# Substitutions in a minibinder against tRNA pseudouridine synthase A

The target was bacterial tRNA pseudouridine synthase A, which converts uridine to pseudouridine in tRNA. The site comprised a short helix and nearby loops bearing hydrophobic and basic side chains.

Target sequence: MRTIKLILEYDGTNYAGWQLQPNGLSIQEVVEGALARLLKEPVRLRASGRTDAGVHARGMVAAFDTDRSIPLRAFSDGLNALLPPDIAVRSADEALPGFNPRFAATGKHYRYTIHRGERRSPLVRLQSWHVRGALNLAAMREAARHLTGERDFASFRTAGCAARTTIRRVDAVEISDDGEMLTVDVHGSGFLRNMVRIMVGTLVEVGRGKLTPEHVAQMVVCPGVVPAGPTAPPQGLCLQKVRF

Starting binder, 76 residues: MDLDPDADPEETFRELGEQWRTWKAARNPSEEMLRIIMRAARVMIEWNRDSDDPRIQRRVREFEEILAEMERELRR

The two are predicted to dock like this:
């Protein structure tokens, strides 16, 4: 028995998220279907986590077991020949037998992309959030410093989140600007549902002057007392990498 | 570890049990894999210790015993 680890890239636009579900087409369903065609038997993927509907990934990690002795190239080039153009295997490798990326992961890197142009841009519409108007980047960076550390992030979860603990470690929140595109890179151990998108939505409200950096500090110090900003739209978010 | 806190805890416990059984059945079981499974088991026990659901309560007790067995295996 072999365990194969896949690194997957996908444009999430037309999918109901990573997770197999009855109410829409998921990335998991498509990849499992392609694997089943390749291997001529059903395959169950184990993933490093989930991405919500419309969220992208450059580095989603999934693993499966097989008794077939076919070359690793079959699980990259071969699988890519069966996958639709918005989903691709970046690499396939042998892993320790029974490797499960959900249990093995120690951290994740998400990038959120904001397009700051005066006018919307069709070419970046599927991978960014168009935010018009001036953004005070210094205020956003000041606010972002309050989000690092091992903190109670209860203020940064979606209603209906069933998490038993809201303590998470955020290692970095980095804001980069090239004039028209702004990226927010968040590194951490793991995230509550919609946590990164709520962080970004809140930071944008700080950039607009509607919230202060002190408001963000209060969200962390007094969890559940002060409101978060709106949840940023999914198309700006991309899972870059999972660490092991 | 990136466990889904919105997932049914029973499903995660079942999956961990399969990982443990696979590890025990391996001809040359990896210490690294055992440490990964143990870490996940500890989190699941902690997250679910105060559950009101009798089925989850049973899983927590089951995995407290399994974790002790895992610790003995690590010392071998």
């Amino acid at each position: 028995m072999r365990t194969i680890k896949l690194i997957l890239e996908y444009d999430g636009t037309n999918y109901a998220g990573w997770q197999l579900q009855p109410n829409g087409l998921s990335i998991q369903e498509v990849v499992e279907g392609a694997l089943a065609r390749l291997l001529k038997e059903p395959v169950r993927l184990r993933a490093s986590g989930r991405t919500d509907a419309g969220v992208h990934a450059r580095g989603m990690v999934a693993a499966f077991d097989t008794d077939r002795s076919i070359p690793l190239r079959a699980f990259s080039d071969g699988l890519n020949a069966l996958l639709p153009p918005d989903i691709a295997v970046r690499s396939a490798d042998e892993a320790l037998p029974g490797f499960n990326p959900r249990f093995a992961a120690t951290g994740k890197h998400y990038r959120y992309t904001i397009h700051r142009g005066e006018r919307r841009s069709p070419l970046v519409r599927l991978q960014s959030w168009h935010v018009r108007g001036a953004l005070n980047l210094a205020a956003m960076r000041e606010a972002a410093r309050h989000l690092t550390g091992e903190r109670d992030f209860a203020s940064f979860r979606t209603a209906g989140c069933a998490a038993r603990t809201t303590i998470r470690r955020v290692d970095a929140v980095e804001i980069s600007d090239d004039g028209e595109m702004l990226t927010v890179d968040v590194h951490g151990s793991g995230f509550l549902r919609n946590m990164v998108r709520i962080m970004v939505g809140t930071l944008v409200e700080v950039g607009r002057g509607k919230l202060t950096p002190e408001h963000v500090a209060q969200m962390v110090v007094c969890p559940g007392v002060v409101p978060a900003g709106p949840t940023a739209p999914p198309q700006g978010l991309c899972l870059q990498k999972v660490r092991f | 570890m990136d466990l889904d806190p919105d997932a049914d805890p029973e499903e995660t416990f079942r999956e961990l049990g399969e990982q443990w059984r696979t590890w025990k059945a391996a001809r040359n079981p990896s210490e690294e894999m055992l440490r990964i499974i143990m870490r996940a088991a500890r989190v699941m026990i902690e997250w679910n210790r105060d559950s009101d659901d009798p089925r989850i309560q049973r899983r927590v007790r089951e995995f407290e015993e399994i974790l002790a067995e895992m610790e003995r295996e690590l010392r071998r």

Initially, the binder's N-terminal loop and first two helices surrounded target F103, while its acidic residues paired with target R50, R102, K108 and R193. All structures were predicted, and the outcomes were computed from them rather than measured. Each design was made from, and compared with, the best one so far, called the template.

## 1. T22I/K24R/R75A

Binder T22, in helix 1, grazed target M1; binder K24 (helix 1) and R75 (helix 3) had no lasting target contact. The substitutions gave a predicted gain and were carried forward. I22 packed against target G98, while the other two remained off the interface. Added hydrophobic contact may have helped, although I22 was not tested alone.

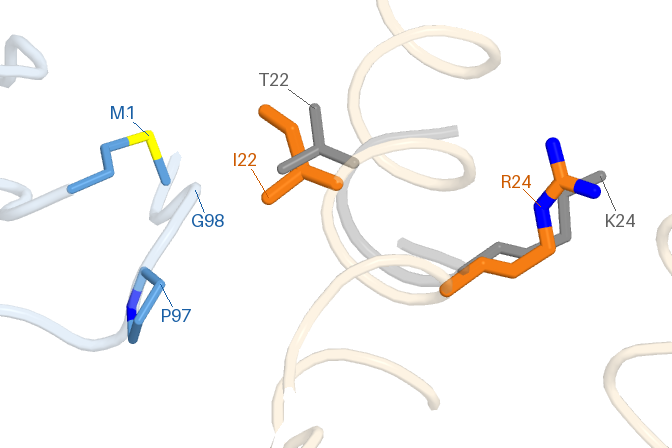
T22I and K24R near target M1, P97 and G98, with old side chains gray, new ones orange and target residues blue. These views use one predicted model apiece and draw its polar contacts as dashes; only those that persist from model to model count as bonds in the text.

## 2. D6V/E15R/I36V

In the binder, loop residue D6 paired with target R157, and I36 in helix 2 lay against target F103 and A104. E15, in helix 1, hydrogen-bonded to target N100, formed a salt bridge with R102 and touched F103. A large predicted loss followed, and the binder could not be placed reliably. Removing two acids and adding an arginine probably suited this basic surface poorly.

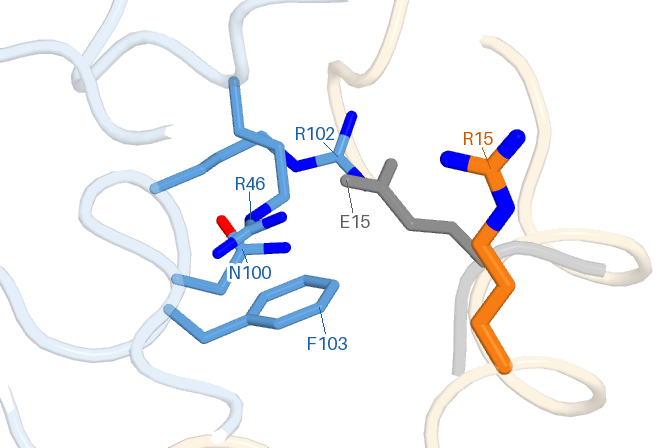
E15R with target R46, N100, R102 and F103.

## 3. D2E

Binder loop residue D2 shared a backbone hydrogen bond with target R102 and formed a close-packed salt bridge with K108. Glutamate was predicted to destabilize the complex. No dependable binding geometry emerged. Since the charge was unchanged, the longer side chain may have fitted poorly.

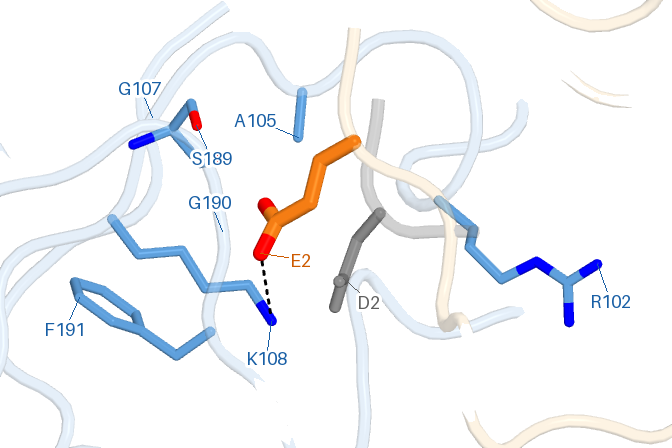
D2E with target R102, A105, K108 and F191.

## 4. M1H

The binder's first residue rested on target F103 and made a backbone hydrogen bond with A105. Histidine was predicted to stabilize the complex, and this design became the template. H1 kept the hydrogen bond but gave up the packing, so the contacts did not explain the gain.

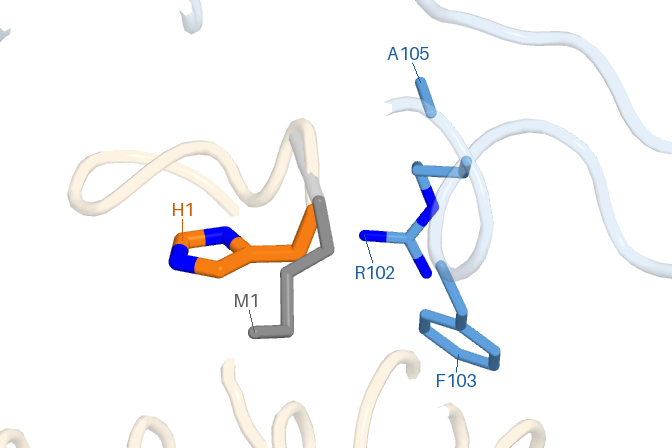
Binder M1H with target R102, F103 and A105.

## 5. I22S

Binder I22 lay against target G98. Replacing it with serine produced a predicted loss. S22 held no persistent contact, and interactions elsewhere rearranged, with binder D6 leaving target R157 and binder D4 pairing with target R50. Glycine leaves the backbone exposed, and isoleucine probably covered it better than the smaller, polar serine or threonine.

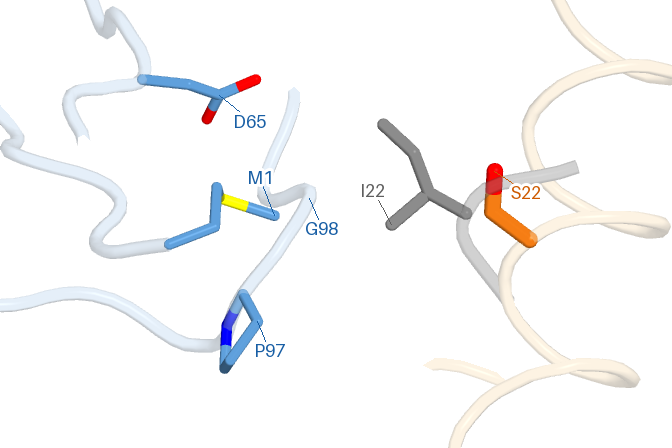
I22S with target M1, D65, P97 and G98.

## 6. E10L/Q19M/W23L

Of these helix 1 residues, only Q19 engaged the target, hydrogen-bonding to the G98 backbone and packing against N100 and F103. The result was a predicted loss. M19 kept the packing without the hydrogen bond, L23 brushed target P97, and L10 stayed clear. Binder H1 and D2 also lost their backbone hydrogen bonds to the target. These missing bonds may have contributed, but no single substitution could be blamed.

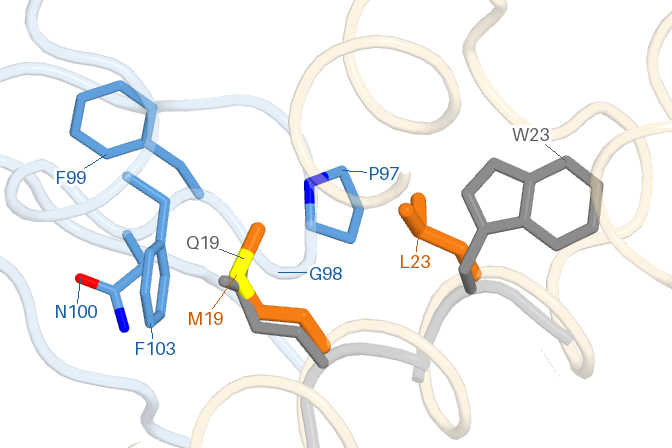
Q19M and W23L with target P97, G98, N100 and F103.

## 7. Q19S/M33F/W47K

Binder Q19 contacted target G98, N100 and F103. In helix 2, M33 packed against target L96 and F99, and W47 against target T165. Together, the substitutions were predicted to destabilize the complex strongly. S19 retained only the G98 hydrogen bond, F33 exchanged target L96 for G98, and K47 grazed target R164. The binder's N-terminal backbone bonds were again lost. Reduced packing and a lysine beside an arginine were plausible causes.

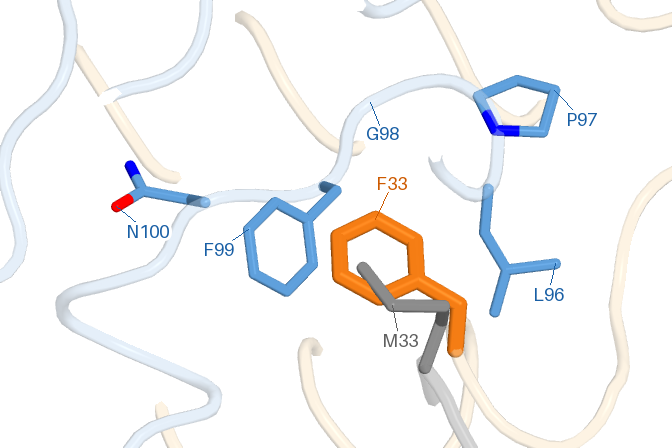
M33F with target L96, G98 and F99.

## 8. D2Q/D6E/E15Y

Binder D2, D6 and E15 formed salt bridges with target K108, R157 and R102, respectively. This design showed a large predicted loss. Its placement was too uncertain to assign contacts, though neutralizing positions 2 and 15 probably weakened the charge match with the target.

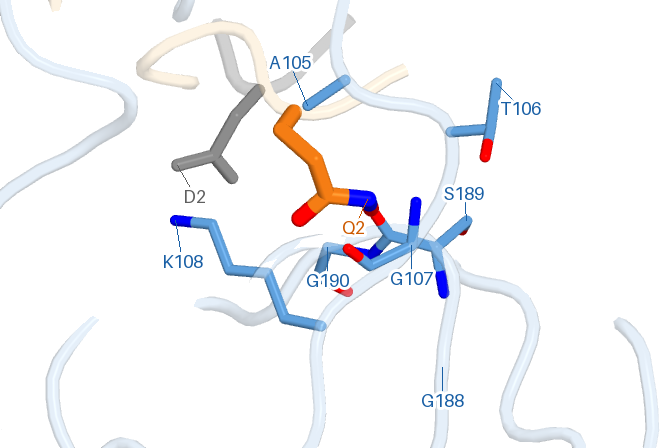
D2Q with target A105, K108 and S189.

## 9. Q19M/I37A/W47Q

Binder Q19 bonded to the target G98 backbone and W47 leaned on target T165, whereas I37, in helix 2, had no regular target partner. A large predicted gain made this design the template.

Q47 hydrogen-bonded to target R164, M19 only skimmed target G98, N100 and F103, and A37 remained off the interface. The binder shifted, giving up the H1 and D2 backbone bonds and the packing against target K108. In exchange, D4 paired with target R50, E15 bonded to target N100, and I22 reached target P97. The Q47 bond and the new seating may both have helped, but this design could not separate the substitutions.

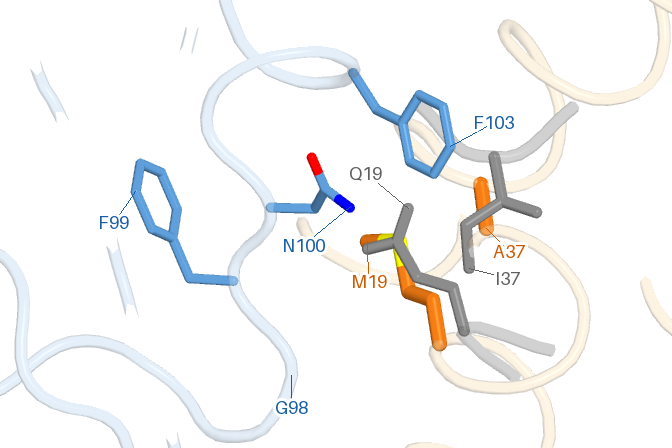
Q19M and I37A with target G98, F99, N100 and F103.

## 10. D6Y/E15A/I36M

Binder D6 now touched target R50 and paired with R193. E15 engaged target N100, R102 and F103, and I36 lay against target F103 and A104. The predicted loss was large. All three new side chains contacted F103, but the binder moved, the polar bonds of D6 and E15 disappeared, and D4 switched from target R50 to R168. Hydrophobic contact apparently could not replace the lost charge pairs.

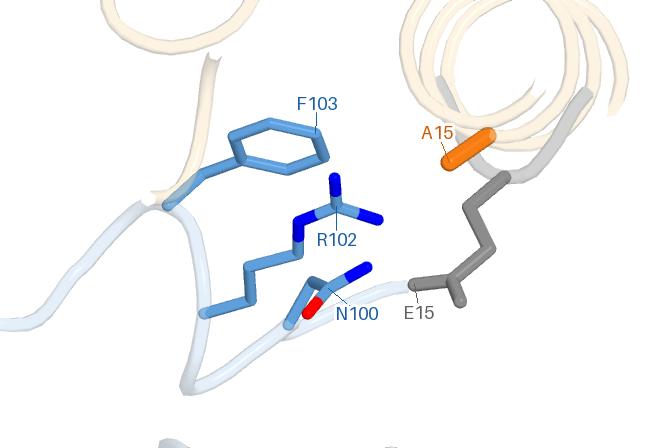
E15A with target N100, R102 and F103.

## 11. D6N/E15A/N48S

Binder D6 and E15 formed salt bridges with target R193 and R102, while N48, in helix 2, lightly touched target R164. The combination was predicted to destabilize the complex greatly. N6 still contacted target R193 and made a backbone hydrogen bond with R50, A15 kept only target F103, and S48 remained marginal. Both original salt bridges were gone, and a new one between binder E11 and target R102 seemingly did not compensate.

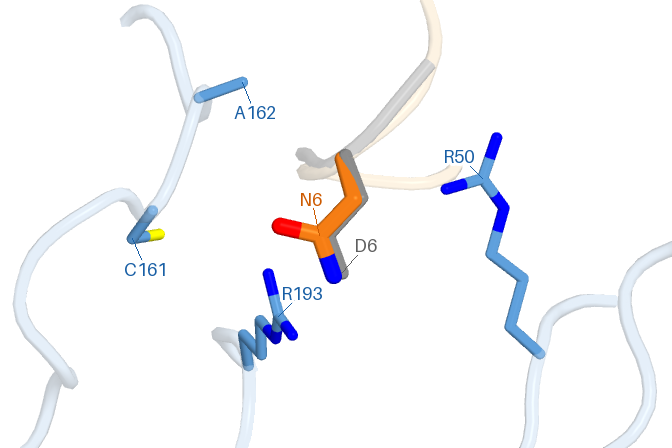
D6N with target R50, C161, A162 and R193.

## 12. D2W/M33F/I36S

In this template, D2 paired with target R164, M33 packed against target L96 and F99, and I36 against target F103 and A104. Changing all three brought a large predicted loss, with no reliable placement of the binder. The lost charge, added aromatic bulk and polar residue at a hydrophobic contact could each have contributed.

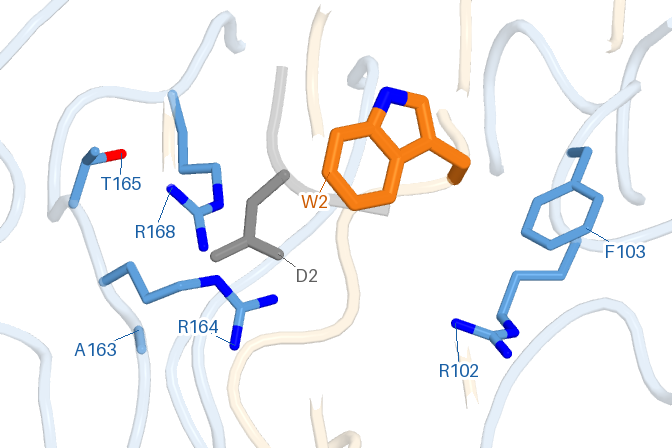
D2W, with the variant overlaid on the template's pose, near target R102, F103, R164 and R168.

## 13. Q47W

Binder Q47 hydrogen-bonded to target R164. Restoring tryptophan gave a predicted loss. W47 packed against R164 without that bond, although binder D6 gained one to the target A163 backbone. This reversal isolated a benefit of glutamine in the template, probably because its amide can accept a hydrogen bond from arginine.

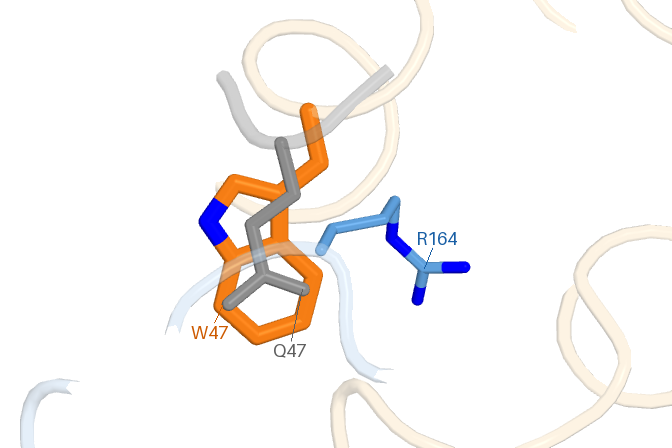
Q47W with target R164.

## 14. M33Y

Binder M33 sat against target L96 and F99. Tyrosine was predicted to destabilize the complex. Y33 touched the whole target stretch from L96 to F99, so lost contact did not explain the result. Flexible methionine may have fitted this loop better than a rigid ring, consistent with both designs containing M33F.

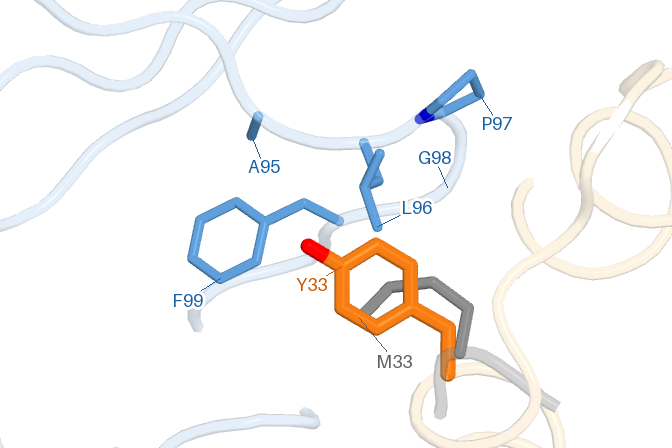
M33Y with target L96, P97, G98 and F99.

## 15. P5I/T12W/I22N

Binder loop residue P5 touched target A163. In helix 1, T12 hydrogen-bonded to target R102 and packed against it and F103, while I22 covered target M1, P97 and G98. A large predicted loss resulted. The binder shifted: I5 met target R168, W12 kept the packing without the bond, N22 disengaged, and D4 lost its salt bridge with target R50. The polar residue at position 22 echoed I22S, but all three changes may have mattered.

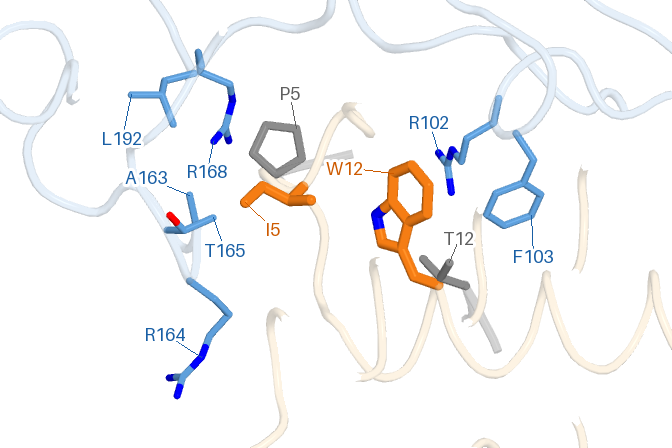
P5I and T12W with target R102, F103, A163 and R168.

## The best design and what the predictions favored

Design 9 was the best overall, with a confidently modelled interface and a large predicted gain over the start. It carried M1H/Q19M/T22I/K24R/I37A/W47Q/R75A.

Final binder: HDLDPDADPEETFRELGEMWRIWRAARNPSEEMLRIAMRAARVMIEQNRDSDDPRIQRRVREFEEILAEMERELAR

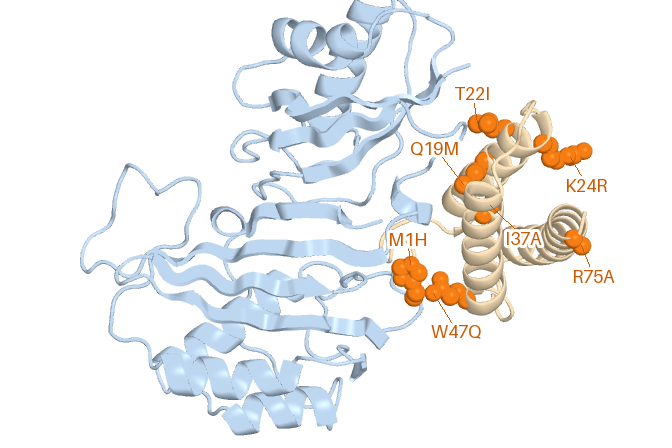
The whole final complex, with the target pale blue, the binder pale orange and side chains that differ from the start as orange spheres.

The predictions favored a hydrophobic core around target F103, supplied by binder L3, L16, I36 and A40. Beside it, the target loop from L96 to F99 was best matched by nonpolar, nonaromatic side chains: isoleucine at binder position 22 and methionine at 33.

Around this core, they favored acids and hydrogen-bonding groups facing the target's arginines. Binder D2, D4, D6 and E15 paired with target R164, R50, R193 and R102, respectively, while binder T12 bonded to target R102 and binder Q47 to target R164. Every design that altered D2, D6 or E15 gave a predicted loss, although only D2 was changed alone, and in an earlier pose. Histidine was preferred to methionine at binder position 1 for no evident reason, and the individual effects of M19, R24, A37 and A75 remained unresolved.

The predictions argued against removing these acids, lengthening D2, placing a small polar residue at position 22, or putting an aromatic ring at 33 or tryptophan at 47.